Q: What surface of the target does the binder cover? The target is an ankyrin repeat-containing domain from Phytophthora, paired with a 72-residue minibinder.

Target sequence: MVARRPLEEMDTFYRQAQLSVELANAAQRGNTELVRWLLGNIVSERFTVDSRSGIFKAVEAAATKGHLRILEQVFVHDKRGVCIKPAMLAAARGNKLDALKWLHKRLVPPANLSDCVGLLLEAAAGNRNTEIASWIVEIIGADSLRLSVAMQLGPIVQFQEAILK

Starting binder: MEELKEELERVRKQKEFFEEYMENLKEDYKRLYLASGGNDEATLELYEEDVEEMREFQERMEEYEEELEEEL

Predicted structure:
Amino acid sequence: MVARRPLEEMDTFYRQAQLSVELANAAQRGNTELVRWLLGNIVSERFTVDSRSGIFKAVEAAATKGHLRILEQVFVHDKRGVCIKPAMLAAARGNKLDALKWLHKRLVPPANLSDCVGLLLEAAAGNRNTEIASWIVEIIGADSLRLSVAMQLGPIVQFQEAILK
Amino acid sequence: MEELKEELERVRKQKEFFEEYMENLKEDYKRLYLASGGNDEATLELYEEDVEEMREFQERMEEYEEELEEEL
Repeated sequence: MVARRPLEEMDTFYRQAQLSVELANAAQRGNTELVRWLLGNIVSERFTVDSRSGIFKAVEAAATKGHLRILEQVFVHDKRGVCIKPAMLAAARGNKLDALKWLHKRLVPPANLSDCVGLLLEAAAGNRNTEIASWIVEIIGADSLRLSVAMQLGPIVQFQEAILK
Repeated sequence: MEELKEELERVRKQKEFFEEYMENLKEDYKRLYLASGGNDEATLELYEEDVEEMREFQERMEEYEEELEEEL
């Protein structure tokens, strides 16, 4: 007799993976009620990898679109805080200063952006968003900013010089 | 007999989905790691946890496929 339990497990895995995609899509669209429902059906499921993947994608999507209520709903499930800096980058790329500030408050300690400041400034420069660029300069400090930008990208240095003049 | 052949085909299709899923998972973790500035230990630890869970699942899928093949 061949055991059939593994096929049921495979079907469960497929279903959970599909729900994770739906969570990310709902987060992108700003559908807070659907996000709430999907979270109730995803969290504590059999395959933690699917829950985690859905949460990461939903955080990035909500940050890009500036959906602060959805960020609040999904971010509590990022227990180790691995999405904070990626979400800040997503918010910068989406021109969402309010989301960027919201995420920054969740850093502990909040000033530890040295590893990714160049990426954040590149996003602001690509969008020609002087408000986001100015905010980044304010929270990082000029000396720390100069070292990080010099190591990461030359175009950011050109953008910074334009702003400061 | 027909049921066993249909089940084996379903298992093989699910293995194809699993392989694509794992490739996408790796790419997603690379994106998270780089977006954090390329030095986030927690991201690497979570990736290793996911790979370990999936390795165990993959072993069960492969054992089941082999069992079905032996009955055919």

A: The binder's two helices lie across a hydrophobic patch formed by target L7, M10, F13, F47 and V49. They continue over target F56, V82 and P86, which sit among the positive charges of R52, K57 and R80. The structures and binding effects described here are computed, not measured. Each round mutates the parent sequence, meaning the best design so far.

Q: What do E45W and F57E do in round one?

A: Together they are predicted to impair binding. In the binder's second helix, F57 rests against target E9, M10, F13 and F47, whereas glutamate only grazes E9. W45 gives up a salt bridge to target R80. Putting a charge on a hydrophobic patch is a likely cost, though either mutation could contribute. Neither is kept.

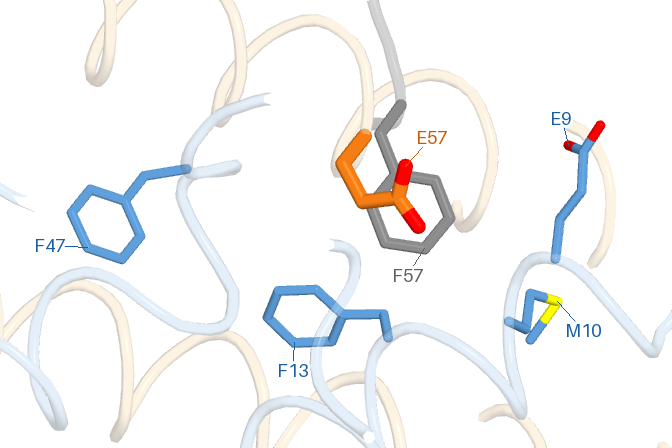
F57E beside target E9, M10, F13 and F47, with the old side chain gray, the new one orange and target residues blue. In every panel, a dashed line is a polar contact in that particular model; some don't hold up in repeat predictions, and the text doesn't count them.

Q: What about S36E with D40P?

A: The pair is predicted to impair binding severely and is dropped. At the end of the first helix, binder residue 36 shifts from target K85 to P86. In the binder's loop, proline loses the faint contact D40 makes with target V82. These small changes hardly explain the result, although proline might distort the turn between the helices.

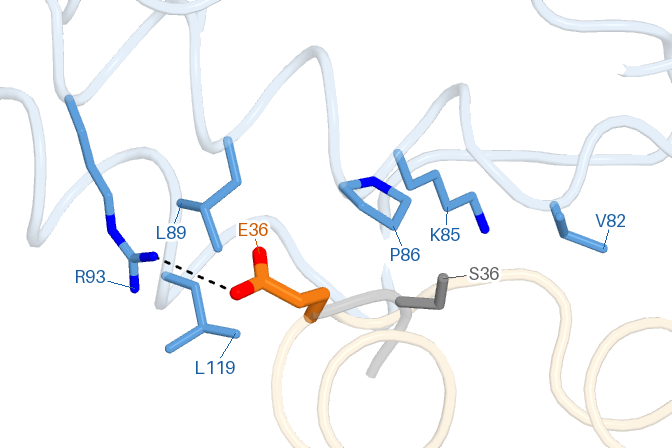
S36E with target V82, K85, P86 and L89.

Q: And L25Y?

A: This mutation alone is predicted to impair binding greatly, so leucine stays. From the first helix, L25 touches target V49. Tyrosine also reaches target S53, but binder Y29 loses target F56 and binder F17 loses target A17. The larger ring probably crowds this spot and displaces its neighbours.

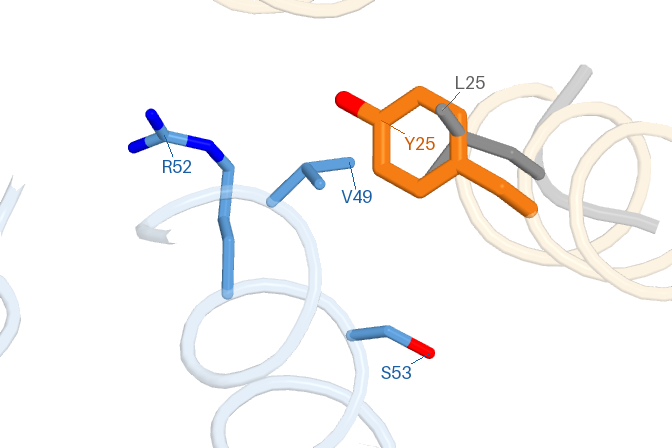
L25Y near target V49, R52 and S53.

Q: How do S36M and L46K fare?

A: They are predicted to impair binding sharply and are discarded. L46, in the second helix, lies against target R52, R80 and V82, and lysine retains only R52. Binder M36 leaves target K85 and merely brushes V82 and D115. A positive charge beside arginines seems unfavorable, but the two effects cannot be separated.

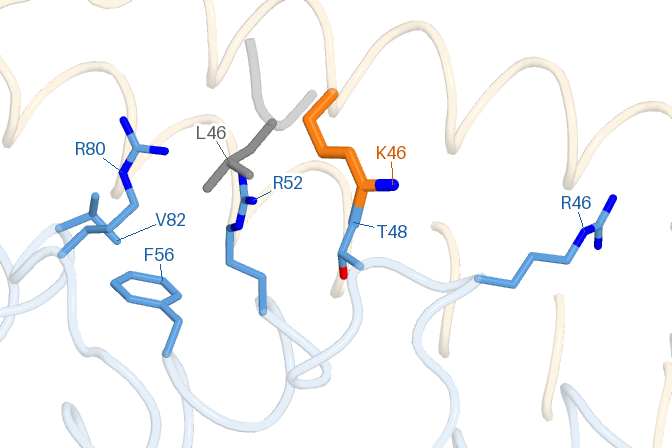
L46K among target R52, F56, R80 and V82.

Q: What happens with L46M and R60Y?

A: Predicted binding is about the same, and the parent sequence stands. Methionine preserves leucine's contacts and adds target F56, suggesting that another flexible hydrophobic side chain fits here. Further along the second helix, Y60 trades a salt bridge with target E9 for contact with P6. Gains and losses may cancel.

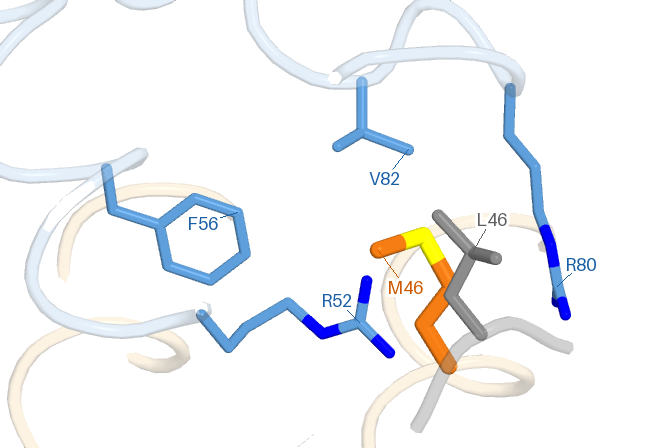
L46M with target R52, F56, R80 and V82.

Q: And A42S with E71V?

A: They are predicted to leave binding essentially unchanged, and neither is adopted. They sit at opposite ends of the second helix. Serine, like alanine, only skims target R80 and V82, while valine loosens the contact with target V2. Both positions appear peripheral.

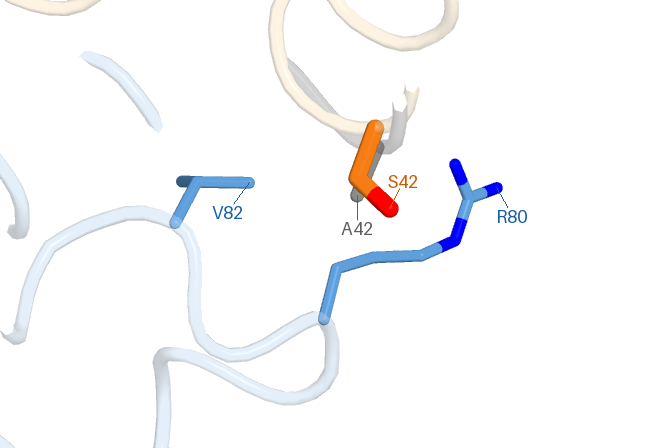
A42S near target R80 and V82.

Q: What comes of L46D and F57Q?

A: This combination is predicted to impair binding severely and is set aside. Binder D46 forms salt bridges with target R52 and R80 but loses V82. Binder Q57 retains target E9 and M10 but loses the rings of F13 and F47. The new charge pairs apparently cannot make up for the hydrophobic contact lost across both sites.

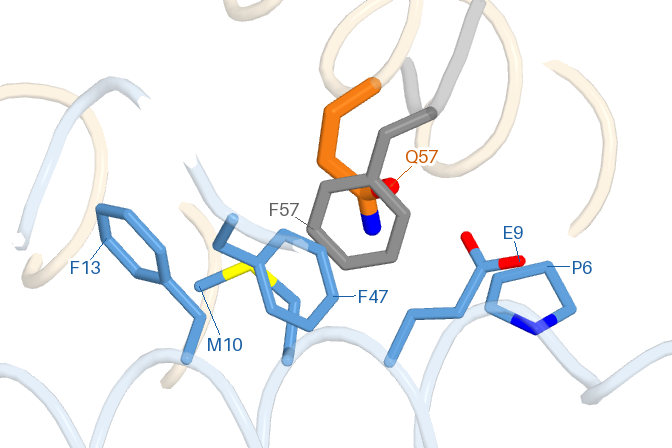
F57Q beside target E9, M10, F13 and F47.

Q: What about D28E with M54F?

A: They are predicted to impair binding greatly, so the parent sequence remains. In the second helix, M54 nestles against target F13, F47 and V49, while phenylalanine finds no lasting contact. A rigid ring may not fit where methionine can bend. In the first helix, E28 gains a hydrogen bond to target S53 and still touches K57, but without aspartate's salt bridge, which could also matter.

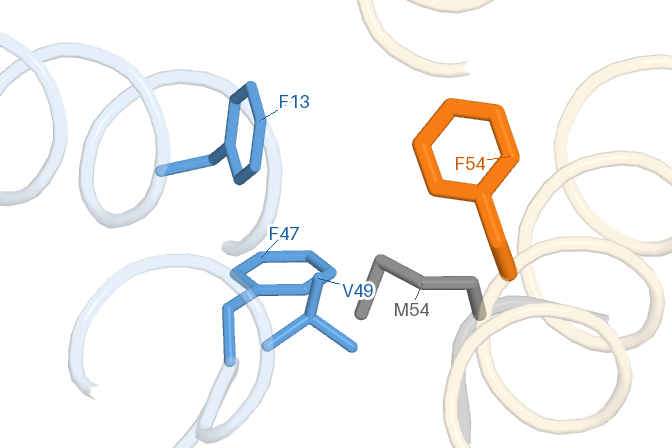
M54F with target F13, F47 and V49.

Q: How does E7D fare?

A: It is predicted to improve binding and enters the parent sequence. Early in the first helix, aspartate keeps glutamate's salt bridge to target R4 and its contact with target L7. Elsewhere, binder D50 settles against target R52, and binder E53 against target V49. The shorter side chain may seat the binder better, though its own contacts do not explain the gain.

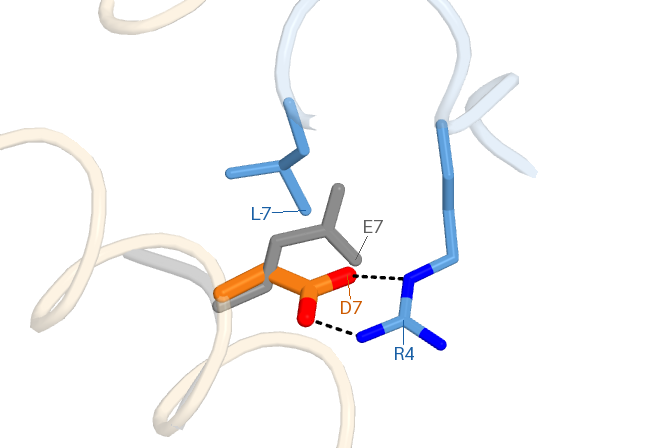
E7D beside target R4 and L7.

Q: What does Y21L do?

A: Leucine here is predicted to impair binding, so tyrosine stays. From the middle of the first helix, Y21 touches target F13, A17 and V49 and hydrogen bonds to target D50. Leucine holds only F13. The site seems to need tyrosine's reach, its hydroxyl, or both.

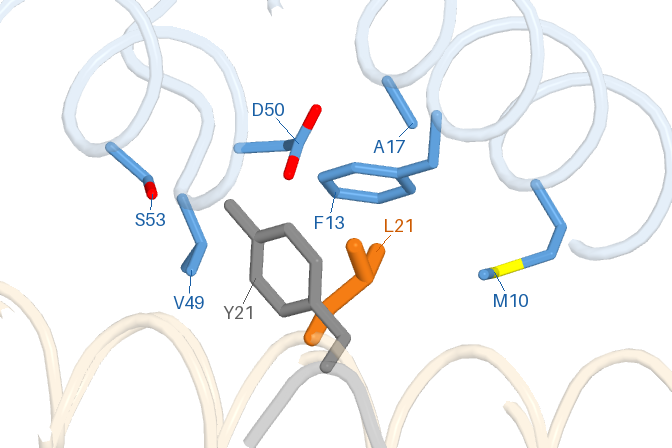
Y21L among target F13, A17, V49 and D50.

Q: And T43V?

A: Little change in binding is predicted, and it is not carried forward. Near the start of the second helix, replacing threonine's hydroxyl with a methyl firms up a glancing contact with target V82. That added hydrophobic contact is presumably too small to matter.

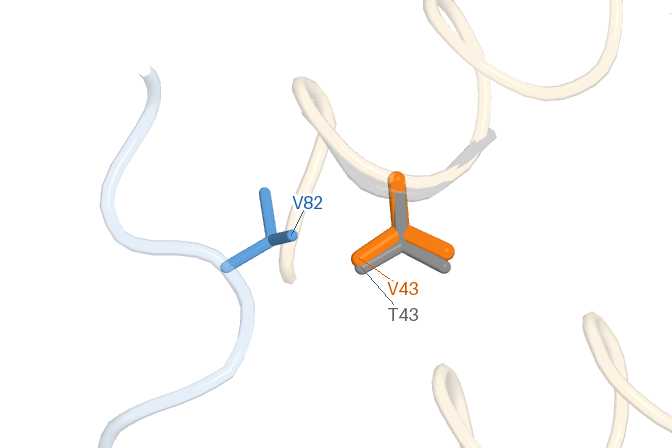
T43V next to target V82.

Q: What follows from R10K and A35V?

A: Binding is predicted to stay about level, so neither is retained. Both lie in the first helix. Lysine loses arginine's salt bridge to target D11 and its contact with L7, while remaining near the like charge of target R4. Valine adds target K85 to alanine's contact with P86. The effects may be small or may offset each other.

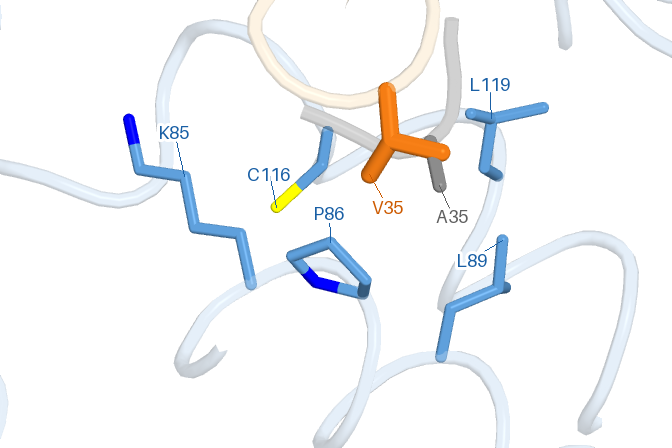
A35V with target K85, P86 and L89.

Q: What about A35M alone?

A: It makes no appreciable difference to predicted binding, and alanine stays. Methionine extends beyond target P86 to E60 and L89. Restraining a long, flexible side chain may cost about as much as those contacts provide.

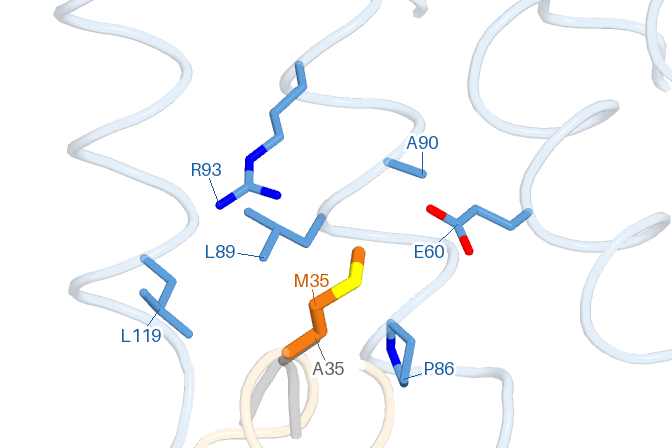
A35M near target E60, P86 and L89.

Q: And Q14V with A35Y?

A: Predicted binding again holds steady, as does the parent sequence. In the first helix, V14 touches target M10 just as glutamine does. Binder Y35 keeps target P86, adds L89 and hydrogen bonds to R93. Position 35 seems to accept various sizes without rewarding the extra contact.

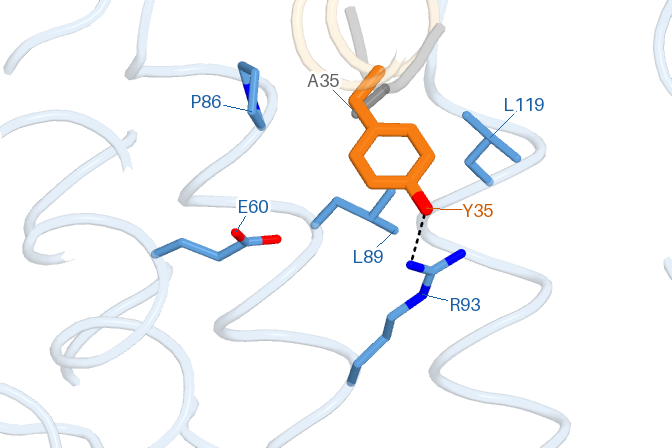
A35Y beside target P86, L89 and R93.

Q: What do Q14F and L32F do?

A: Together they are predicted to improve binding, and both join D7 in the parent sequence. Where Q14 meets only target M10, binder F14 also reaches the target's aromatic F13 and Y14. Further along the first helix, F32 keeps leucine's contacts with target F56 and P86 and adds E60 and C83. Both rings plausibly cover hydrophobic surface more fully, although neither can be credited alone. The gain comes despite binder E45 losing its salt bridge to target R80.

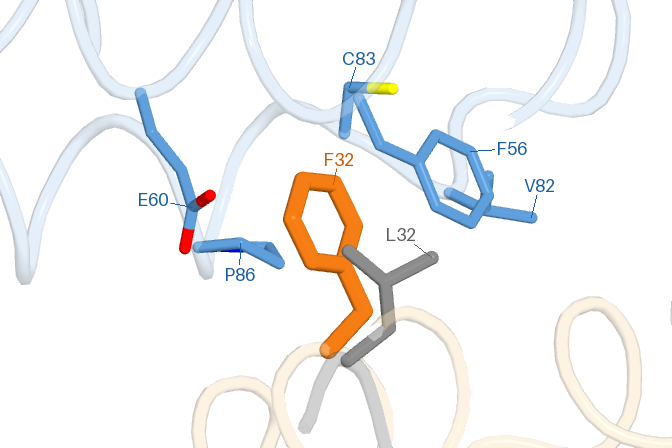
L32F among target F56, E60, C83 and P86.

Q: How do Y29I and E71A fare?

A: They are predicted to impair binding and are not kept. In the parent sequence, Y29 of the first helix lies against target R52 and F56 and hydrogen bonds to R52. Isoleucine, shorter and lacking a hydroxyl, makes no stable contact. Binder A71 also largely withdraws from target V2. Since the earlier pair containing E71V is neutral, Y29I is the likelier cause.

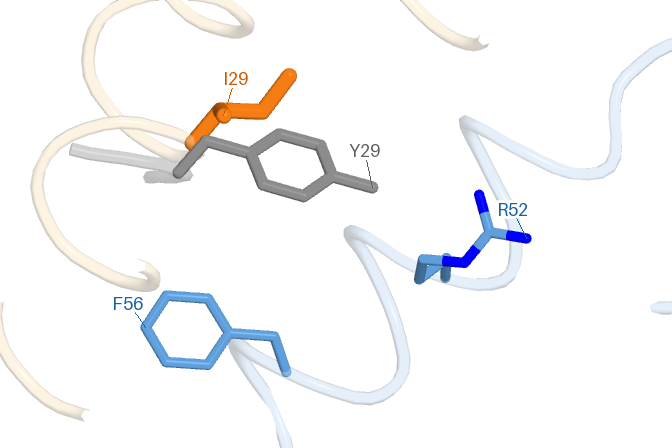
Y29I with target R52 and F56.

Q: And Y29I with L34I?

A: This pair is also predicted to impair binding and is dropped. Binder I29 again loses target R52 and F56. Nearby in the first helix, L34 only grazes target L119 and F159, and isoleucine grazes just L119. The shared loss strengthens the case for tyrosine at 29, though neither round isolates it.

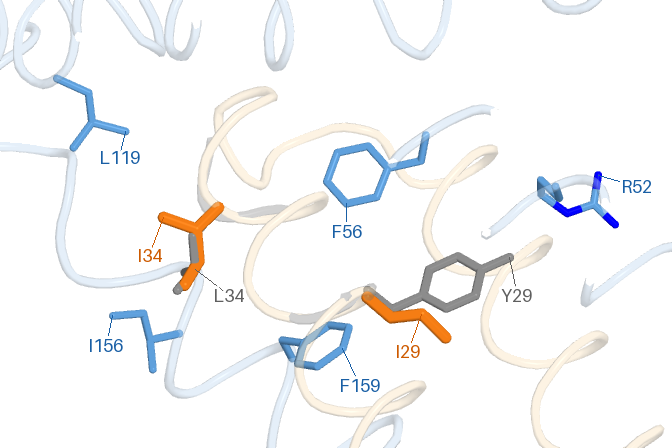
Y29I and L34I with target R52, F56, L119 and F159.

Q: What about K30Q and L46R?

A: The two are predicted to impair binding, leaving the parent sequence as it is. Binder position 30, in the first helix, has no persistent target contact with either side chain. Binder R46 still touches target R52 but loses V82 and brings positive charge close to R52 and R80. Repulsion and lost hydrophobic contact are the probable reasons.

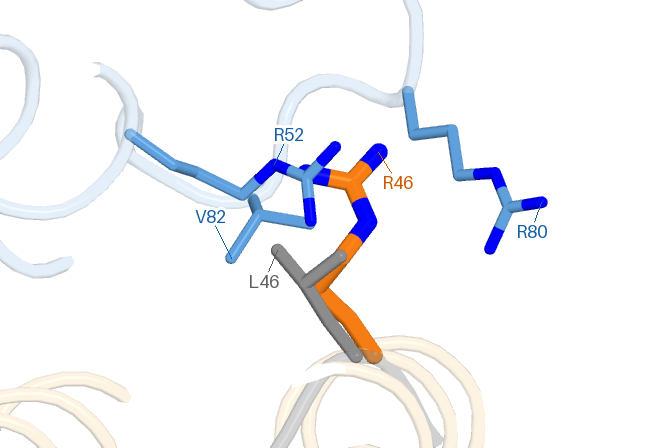
L46R near target R52, R80 and V82.

Q: Which design is best overall?

A: The one carrying E7D, Q14F and L32F. Together these mutations are predicted to improve binding greatly over the start, and the interface is modelled with confidence.

Final binder: MEELKEDLERVRKFKEFFEEYMENLKEDYKRFYLASGGNDEATLELYEEDVEEMREFQERMEEYEEELEEEL

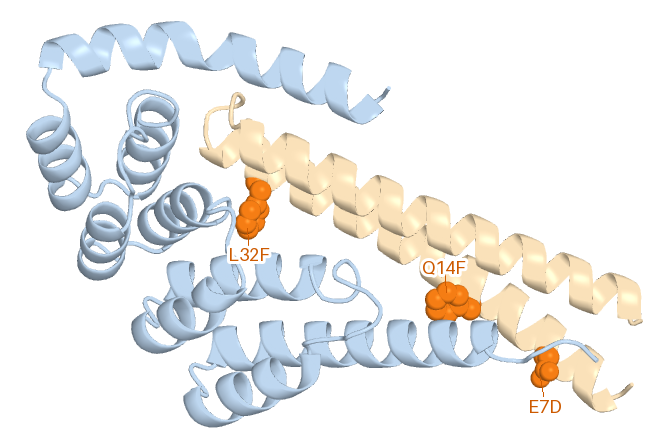
The whole final complex, with the target pale blue, the binder pale orange and the side chains from E7D, Q14F and L32F as orange spheres.

Q: So what does this target want from a binder?

A: The predictions favor aromatic side chains on its hydrophobic surfaces: binder F14 and F57 around target M10 and F13, and binder F32 by target F56 and P86. Tyrosine suits binder positions 21 and 29, where it combines ring contact with hydrogen bonding. At binder position 7, facing target R4, aspartate is preferred to glutamate.

They also favor keeping binder L25 and M54 beside target V49, binder D28 opposite target K57, and leucine or methionine at binder position 46. The changes to avoid in the binder are rings at 25 or 54, either charge at 46, polar replacements at 57, and possibly longer side chains at 36 or proline at 40. Much of this rests on paired mutations, so the evidence is clearest at 7, 21 and 25. Extra contact alone, as at binder positions 35 and 43, brings no predicted gain in binding.